A tyrosine tucked between two cysteines, in the Cys-Pro-Tyr-Cys motif typical of glutaredoxins, marked the site considered here. The target was a glutaredoxin domain-containing protein from Sordariomycetes, and the binder was a nanobody. All structures and binding outcomes were computed predictions, and none was measured.

The target sequence was: MAEISQKVQQIIDDNAVVVFSKSYCPYCRQTKKTLDDLNTVYELLELDQIRMFSSSSSEQVLTAAADGSDIQDALEVISGQRTVPNVYIKQKHIGGNSDVQSLKSAGKLQNLLKEAGAVKAAKL

The starting nanobody was: QVQLQESGGGLVQAGGSLRLSCVASGRTSSDSAFVWFRQAPGKERKFVAAILLGDTYYAESVKGRFTISRDNAKNTVHLQMNSLKPEDTAVYYCHSEDDGRKAEYWGKGTQVTVSS

Residues were numbered sequentially along each chain, without an antibody numbering scheme. The starting nanobody, which served as the first lead, could not be placed reliably on the target.

Changing binder Val35 to Ser, in CDR1, left predicted binding about the same. Neither version settled into a defined position, so no contact could explain the result, and valine was kept.

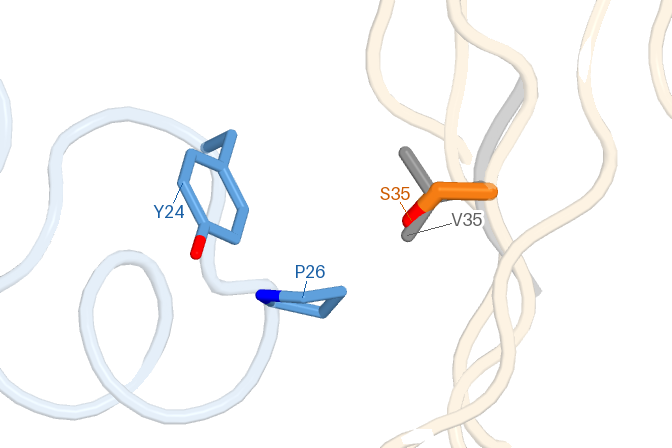
Val35 to Ser near target Tyr24 and Pro26, with the old side chain gray, the new one orange and target residues blue. In every panel, a dashed line is a polar contact in that particular model; some don't hold up in repeat predictions, and the text doesn't count them.

With Lys102 to Tyr in CDR3, the nanobody was predicted to bind better. It now took up a defined position, with Tyr102 lying against target Gln81 and Thr83 and hydrogen bonding to the target's Asp99. A rigid ring with a polar tip probably suited this patch better than a flexible lysine. This design became the current lead.

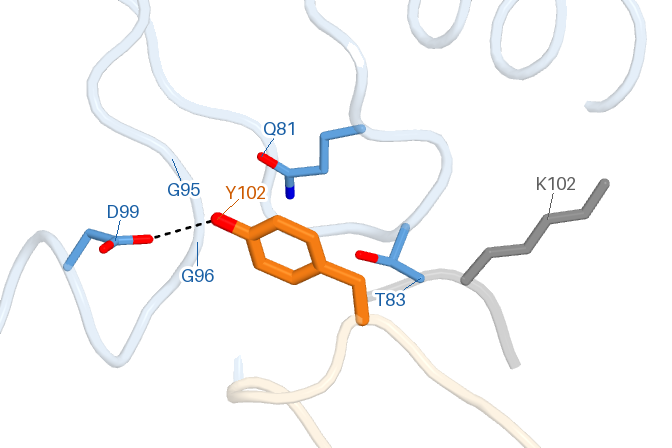
Lys102 to Tyr by target Gln81, Thr83 and Asp99, with the old binder laid onto the new pose.

Replacing that tyrosine, Tyr102 to Ala, gave a design predicted to bind far worse, and the defined binding mode disappeared. A methyl group presumably could neither cover target Gln81 and Thr83 nor replace the hydrogen bond, so Tyr102 stayed.

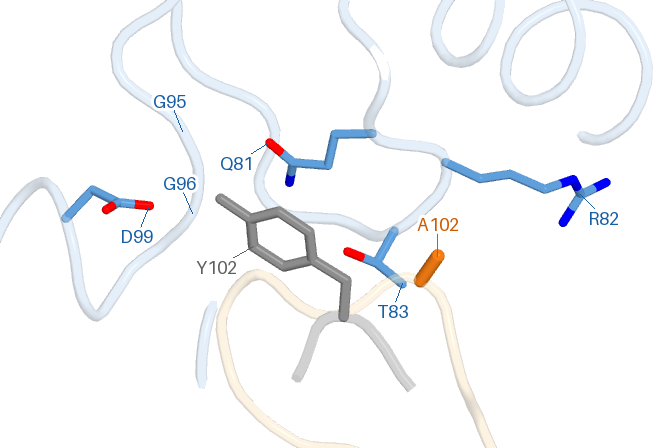
Tyr102 to Ala, overlaid on the earlier pose, near target Gln81, Thr83 and Asp99.

Ala33 to Arg in CDR1, paired with Leu52 to Tyr in CDR2, was predicted to make the nanobody bind much more weakly. Both original residues had rested on target Pro26 and Tyr27, with Leu52 also reaching Gln30 and the Ala33 backbone hydrogen bonding to Tyr27. The variant had no reliable placement. Larger side chains may have crowded a close fit, though neither substitution was tested alone.

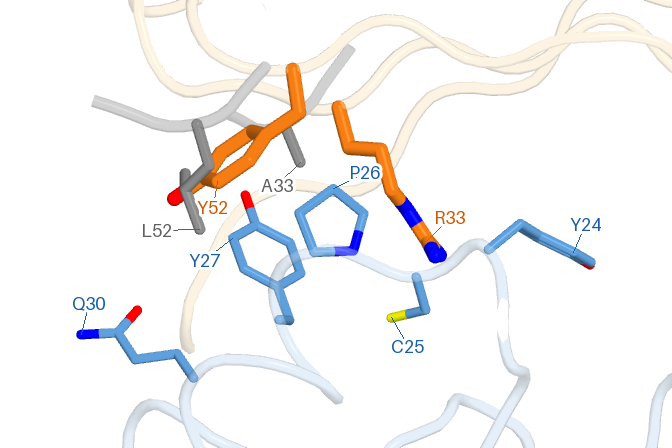
Ala33 to Arg and Leu52 to Tyr beside target Pro26, Tyr27 and Gln30.

A design carrying Tyr102 to Asn was predicted to bind worse than the current lead. Asparagine still touched target Thr83 but lost both Gln81 and the hydrogen bond to the target's Asp99. Polarity alone seemed insufficient without the reach and surface of the ring.

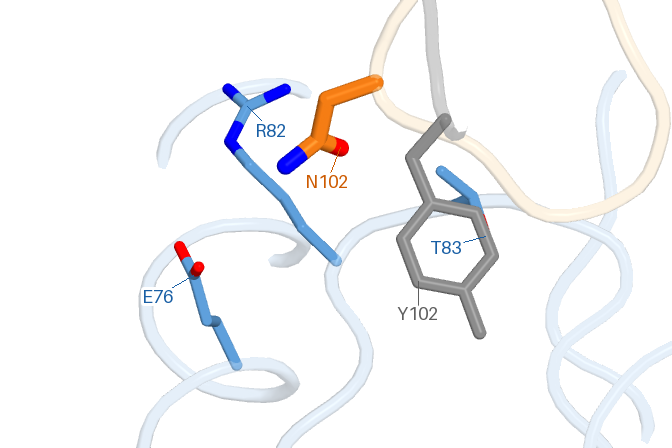
Tyr102 to Asn near target Glu76, Arg82 and Thr83, with the old binder laid onto the new pose.

After Ser32 to Phe in CDR1, the binder was predicted to bind more tightly. Serine and phenylalanine each only grazed target Tyr27, so the contacts did not explain the gain. Phe32 joined Tyr102 in the current lead.

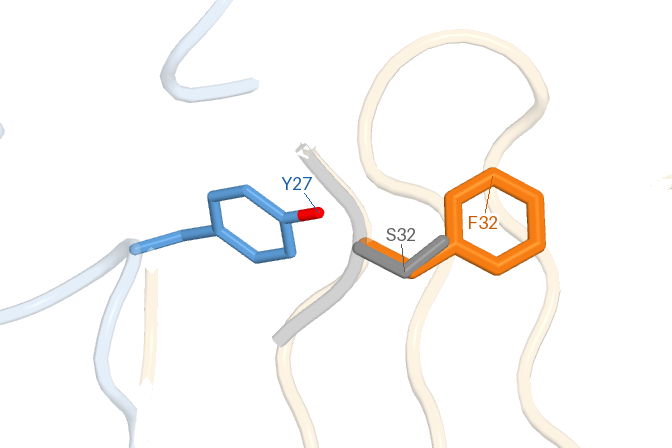
Ser32 to Phe beside target Tyr27.

The next design combined Tyr57 to Leu in CDR2 with Asp99 to Asn in CDR3 and was predicted to bind far worse. Binder Tyr57 had lain against target Tyr24, Pro26 and Arg29 and hydrogen bonded to the Tyr24 backbone, whereas leucine merely touched Tyr24. Binder Asp99 had nestled against target Tyr27, Gly96 and Asn97, hydrogen bonding to the backbone of Asn97 and Ser98 and to the Ser98 side chain. Asparagine kept contact with Tyr27 and Asn97 but made none of those bonds. Either loss could have mattered.

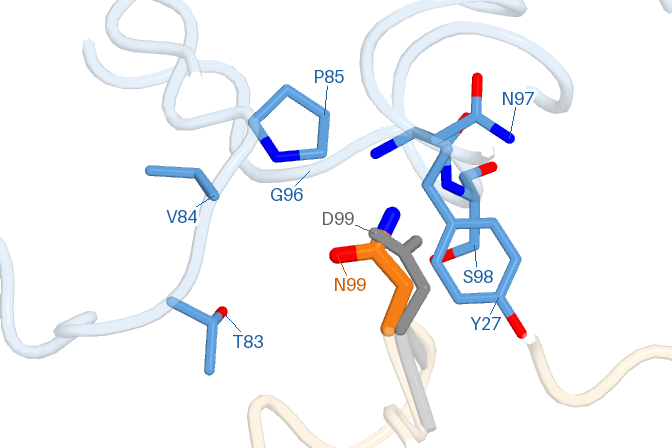
Binder Asp99 to Asn among target Tyr27, Gly96, Asn97 and Ser98.

When binder Asp99 to Ala was made alone, the design was predicted to bind far more weakly and could no longer be positioned with confidence. Target Asn97 and Ser98 lay at the start of a helix, where exposed backbone NH groups commonly welcome a carboxylate. Alanine had probably removed an anchor of this kind.

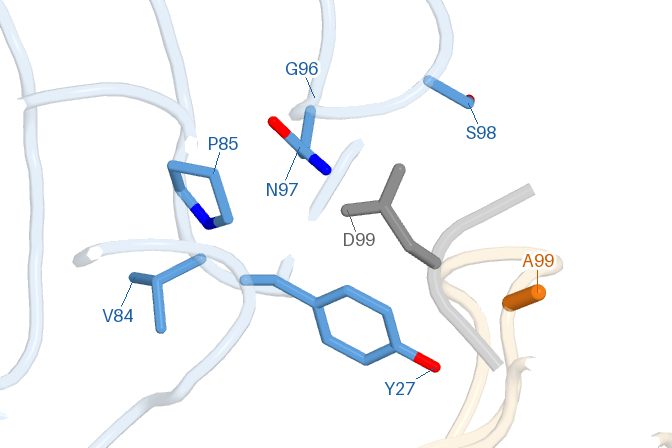
Binder Asp99 to Ala with target Tyr27, Gly96, Asn97 and Ser98.

Ala50 to Ile in CDR2 and Tyr102 to Arg together yielded a nanobody predicted to bind much worse, with no dependable binding mode. Ala50 had sat against target Pro26, where a branched side chain may not have fitted. Arginine, although able in principle to pair with the target's Asp99, may have been a poor replacement for the ring on Gln81 and Thr83. The two effects could not be separated.

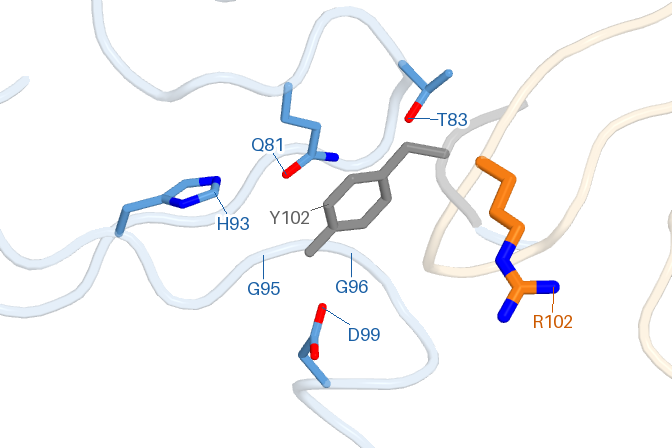
Tyr102 to Arg, overlaid on the earlier pose, near target Gln81, Thr83 and Asp99.

With Glu97 to Met and Ala103 to Lys, both in CDR3, the design was predicted to bind better. Methionine, like glutamate, leaned on target Tyr27 and hydrogen bonded to it through the binder backbone, while position 103 still only brushed Thr83. An uncharged, greasy side chain may have made a better neighbor for the aromatic ring, but the unchanged contacts credited neither substitution. Both entered the current lead.

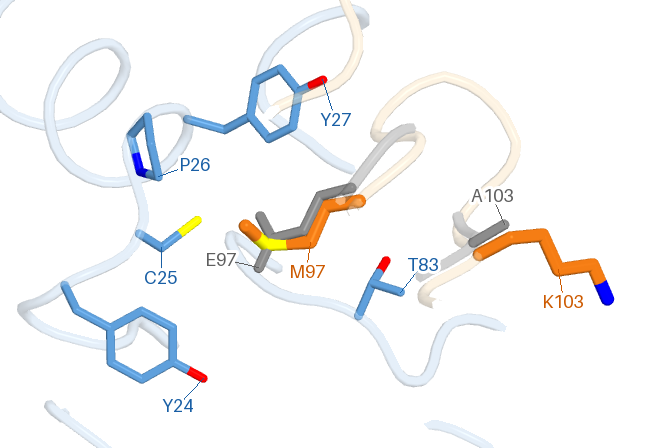
Glu97 to Met and Ala103 to Lys with target Tyr24, Pro26, Tyr27 and Thr83.

Pairing Ile51 to Thr in CDR2 with Asp99 to Pro produced a binder predicted to bind far more weakly. Position 51 made no lasting target contact in either form. Pro99 touched only target Tyr27, and the hydrogen bonds to the helix were gone. Farther away, binder Val35 left target Tyr24, Tyr57 lost its bond to the Tyr24 backbone, and binder Glu104 lost its salt bridge with target Arg82. This suggested that the anchor also steadied distant contacts, although Thr51 may have contributed.

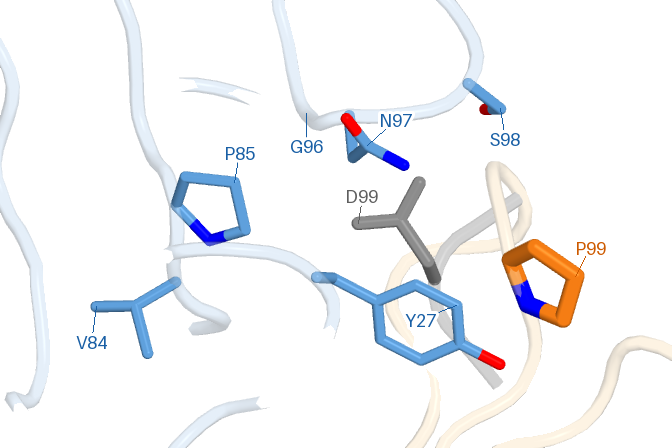
Binder Asp99 to Pro beside target Tyr27, Gly96, Asn97 and Ser98.

A design with Tyr57 to His and Asp99 to Leu was predicted to bind much worse, and its position on the target became uncertain. Leucine resembled aspartate in shape but could not accept hydrogen bonds from the helix. The smaller histidine may also have covered target Tyr24, Pro26 and Arg29 less well.

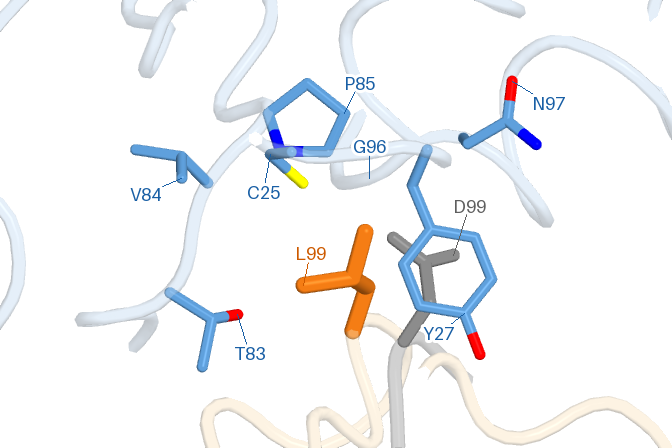
Binder Asp99 to Leu, overlaid on the earlier pose, near target Tyr27, Gly96 and Asn97.

Ile51 to Tyr came with Asp99 to Phe, and the result was predicted to bind far worse. No trustworthy complex emerged. Since Ile51 had no steady partner on the target, the loss of the carboxylate to a bulky ring was the likelier cause, though Tyr51 could have disturbed the nanobody itself.

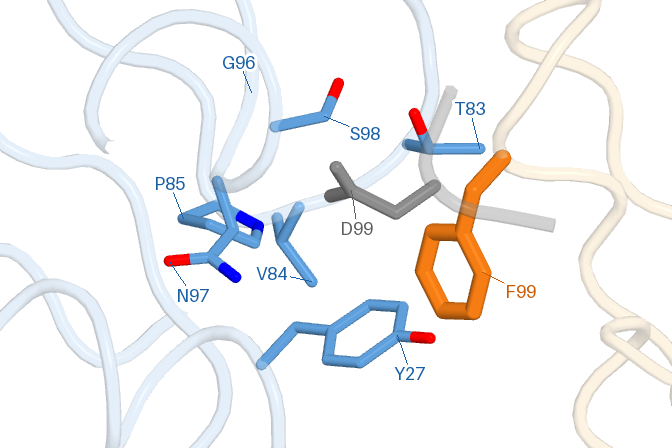
Binder Asp99 to Phe with target Tyr27, Pro85, Asn97 and Ser98.

Following Phe32 to Tyr and Met97 to Pro, the nanobody was predicted to bind much more weakly. Position 32 still skimmed target Tyr27, but Pro97 lost the backbone hydrogen bond to that residue and only brushed it and Pro26. The binder shifted, breaking the backbone bond from its Asp31 to Tyr27 and drawing its Val35 off target Tyr24 and its Asp99 off target Gly96. Proline, with no backbone NH and little freedom to turn, plausibly distorted CDR3.

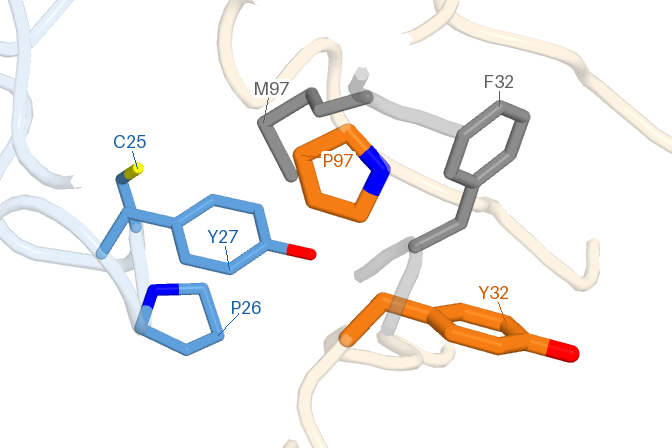
Met97 to Pro and Phe32 to Tyr near target Cys25, Pro26 and Tyr27.

Phe32 to Asp, together with Gly100 to Ala in CDR3, gave a design predicted to bind more tightly. Before and after, position 32 made only glancing contact with target Tyr27, as did position 100 with Ser98, so the contacts offered no explanation. Alanine might have stiffened the loop beside binder Asp99. Both substitutions were carried into the current lead.

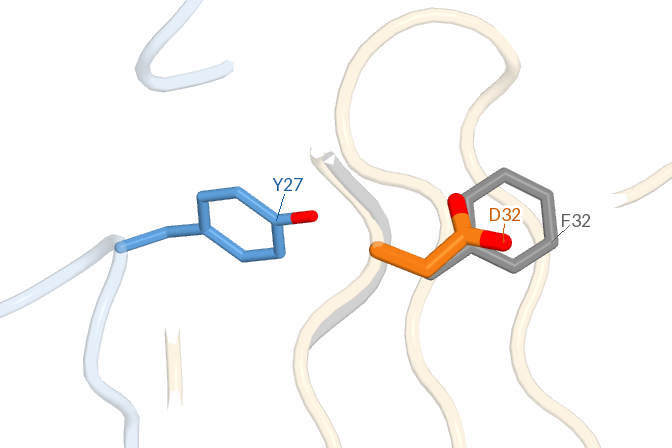
Phe32 to Asp beside target Tyr27.

With Tyr102 to Pro, the binder was predicted to bind far worse. In the current lead, tyrosine rested on target Gln81 and hydrogen bonded to the target's Asp99, whereas proline scarcely reached Arg82 and Thr83. A new contact between binder Met97 and target Tyr24 evidently did not compensate.

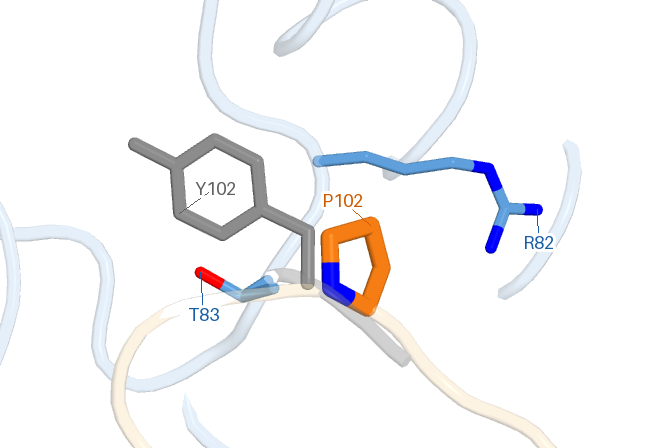
Tyr102 to Pro near target Arg82 and Thr83, with the old binder laid onto the new pose.

A design joining Tyr57 to Gln with Glu104 to Tyr, in CDR3, was predicted to bind about as well as the current lead. Gln57 gave up target Pro26 but stayed against Arg29 and gained a hydrogen bond to it. Tyr104 remained on target Thr83 and exchanged the salt bridge with Arg82 for a hydrogen bond to the Val84 backbone. Gains and losses may have balanced, and neither substitution was adopted.

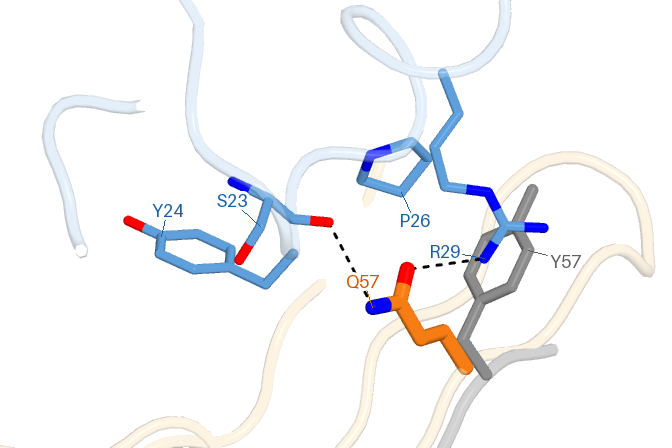
Tyr57 to Gln with target Tyr24, Pro26 and Arg29.

When Asp32 to Gln accompanied Glu104 to Leu, the nanobody was predicted to bind much more weakly. Position 32 stayed at the fringe of target Tyr27. Leu104 kept contact with Thr83 but lost the Arg82 salt bridge and, unlike tyrosine, supplied no polar bond in its place. That was a plausible cause, although a role for Gln32 was not excluded.

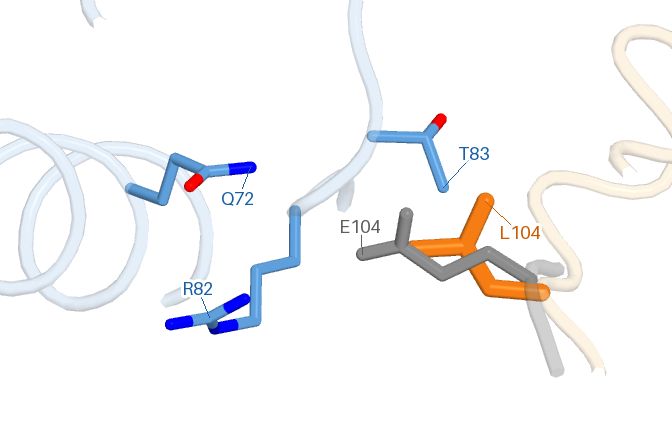
Glu104 to Leu near target Gln72, Arg82 and Thr83.

Reverting Asp32 to Phe left predicted binding essentially unchanged, and Asp32 was retained. Both residues made only marginal contact with target Tyr27. Because this design still carried Ala100, it suggested that the earlier paired gain had owed more to Gly100 to Ala than to the aspartate.

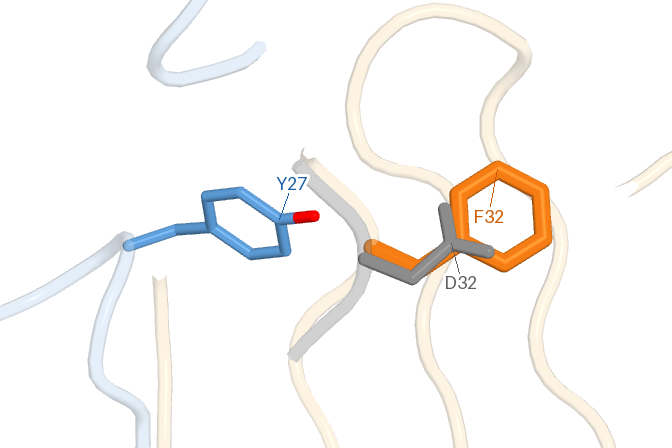
Asp32 to Phe beside target Tyr27.

The best design overall therefore carried Ser32 to Asp, Glu97 to Met, Gly100 to Ala, Lys102 to Tyr and Ala103 to Lys. It was predicted to bind far better than the starting nanobody, through a confidently modelled interface.

Its sequence was: QVQLQESGGGLVQAGGSLRLSCVASGRTSSDDAFVWFRQAPGKERKFVAAILLGDTYYAESVKGRFTISRDNAKNTVHLQMNSLKPEDTAVYYCHSMDDARYKEYWGKGTQVTVSS

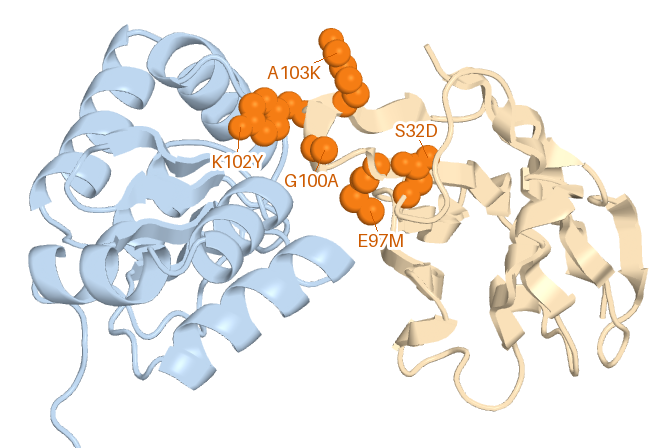
The whole final complex, with the target pale blue, the binder pale orange and side chains that differ from the start as orange spheres.

The predictions favored a binder held by two CDR3 side chains. Position 99 called for aspartate, hydrogen bonded to the helix start at target Asn97 and Ser98. Every design that replaced it fared far worse, although only alanine was tested alone. Position 102 called for tyrosine, which spanned target Gln81 and Asp99 as alanine, asparagine and proline did not. Positions 57 and 104 were more adaptable: Tyr57 with Glu104 and Gln57 with Tyr104 served about equally, each pair keeping contact with target Arg29 and a polar bond to the loop bearing Arg82 and Val84.

Around the cysteine motif, the favored surface was close-fitting and largely nonpolar. Binder Val35 and framework Phe37 and Phe47 met target Tyr24, while Ala33, Ala50 and Leu52 covered Pro26. Target Tyr27 lay against binder Leu52 and Met97 and hydrogen bonded to the binder backbone at 31, 33 and 97. Alanine at 100 probably helped indirectly, and position 32 showed no clear chemical rule. Largely on the evidence of paired substitutions, the predictions argued against added bulk at 33, 50 and 52, a purely nonpolar side chain at 104, and proline at 97, 99 or 102.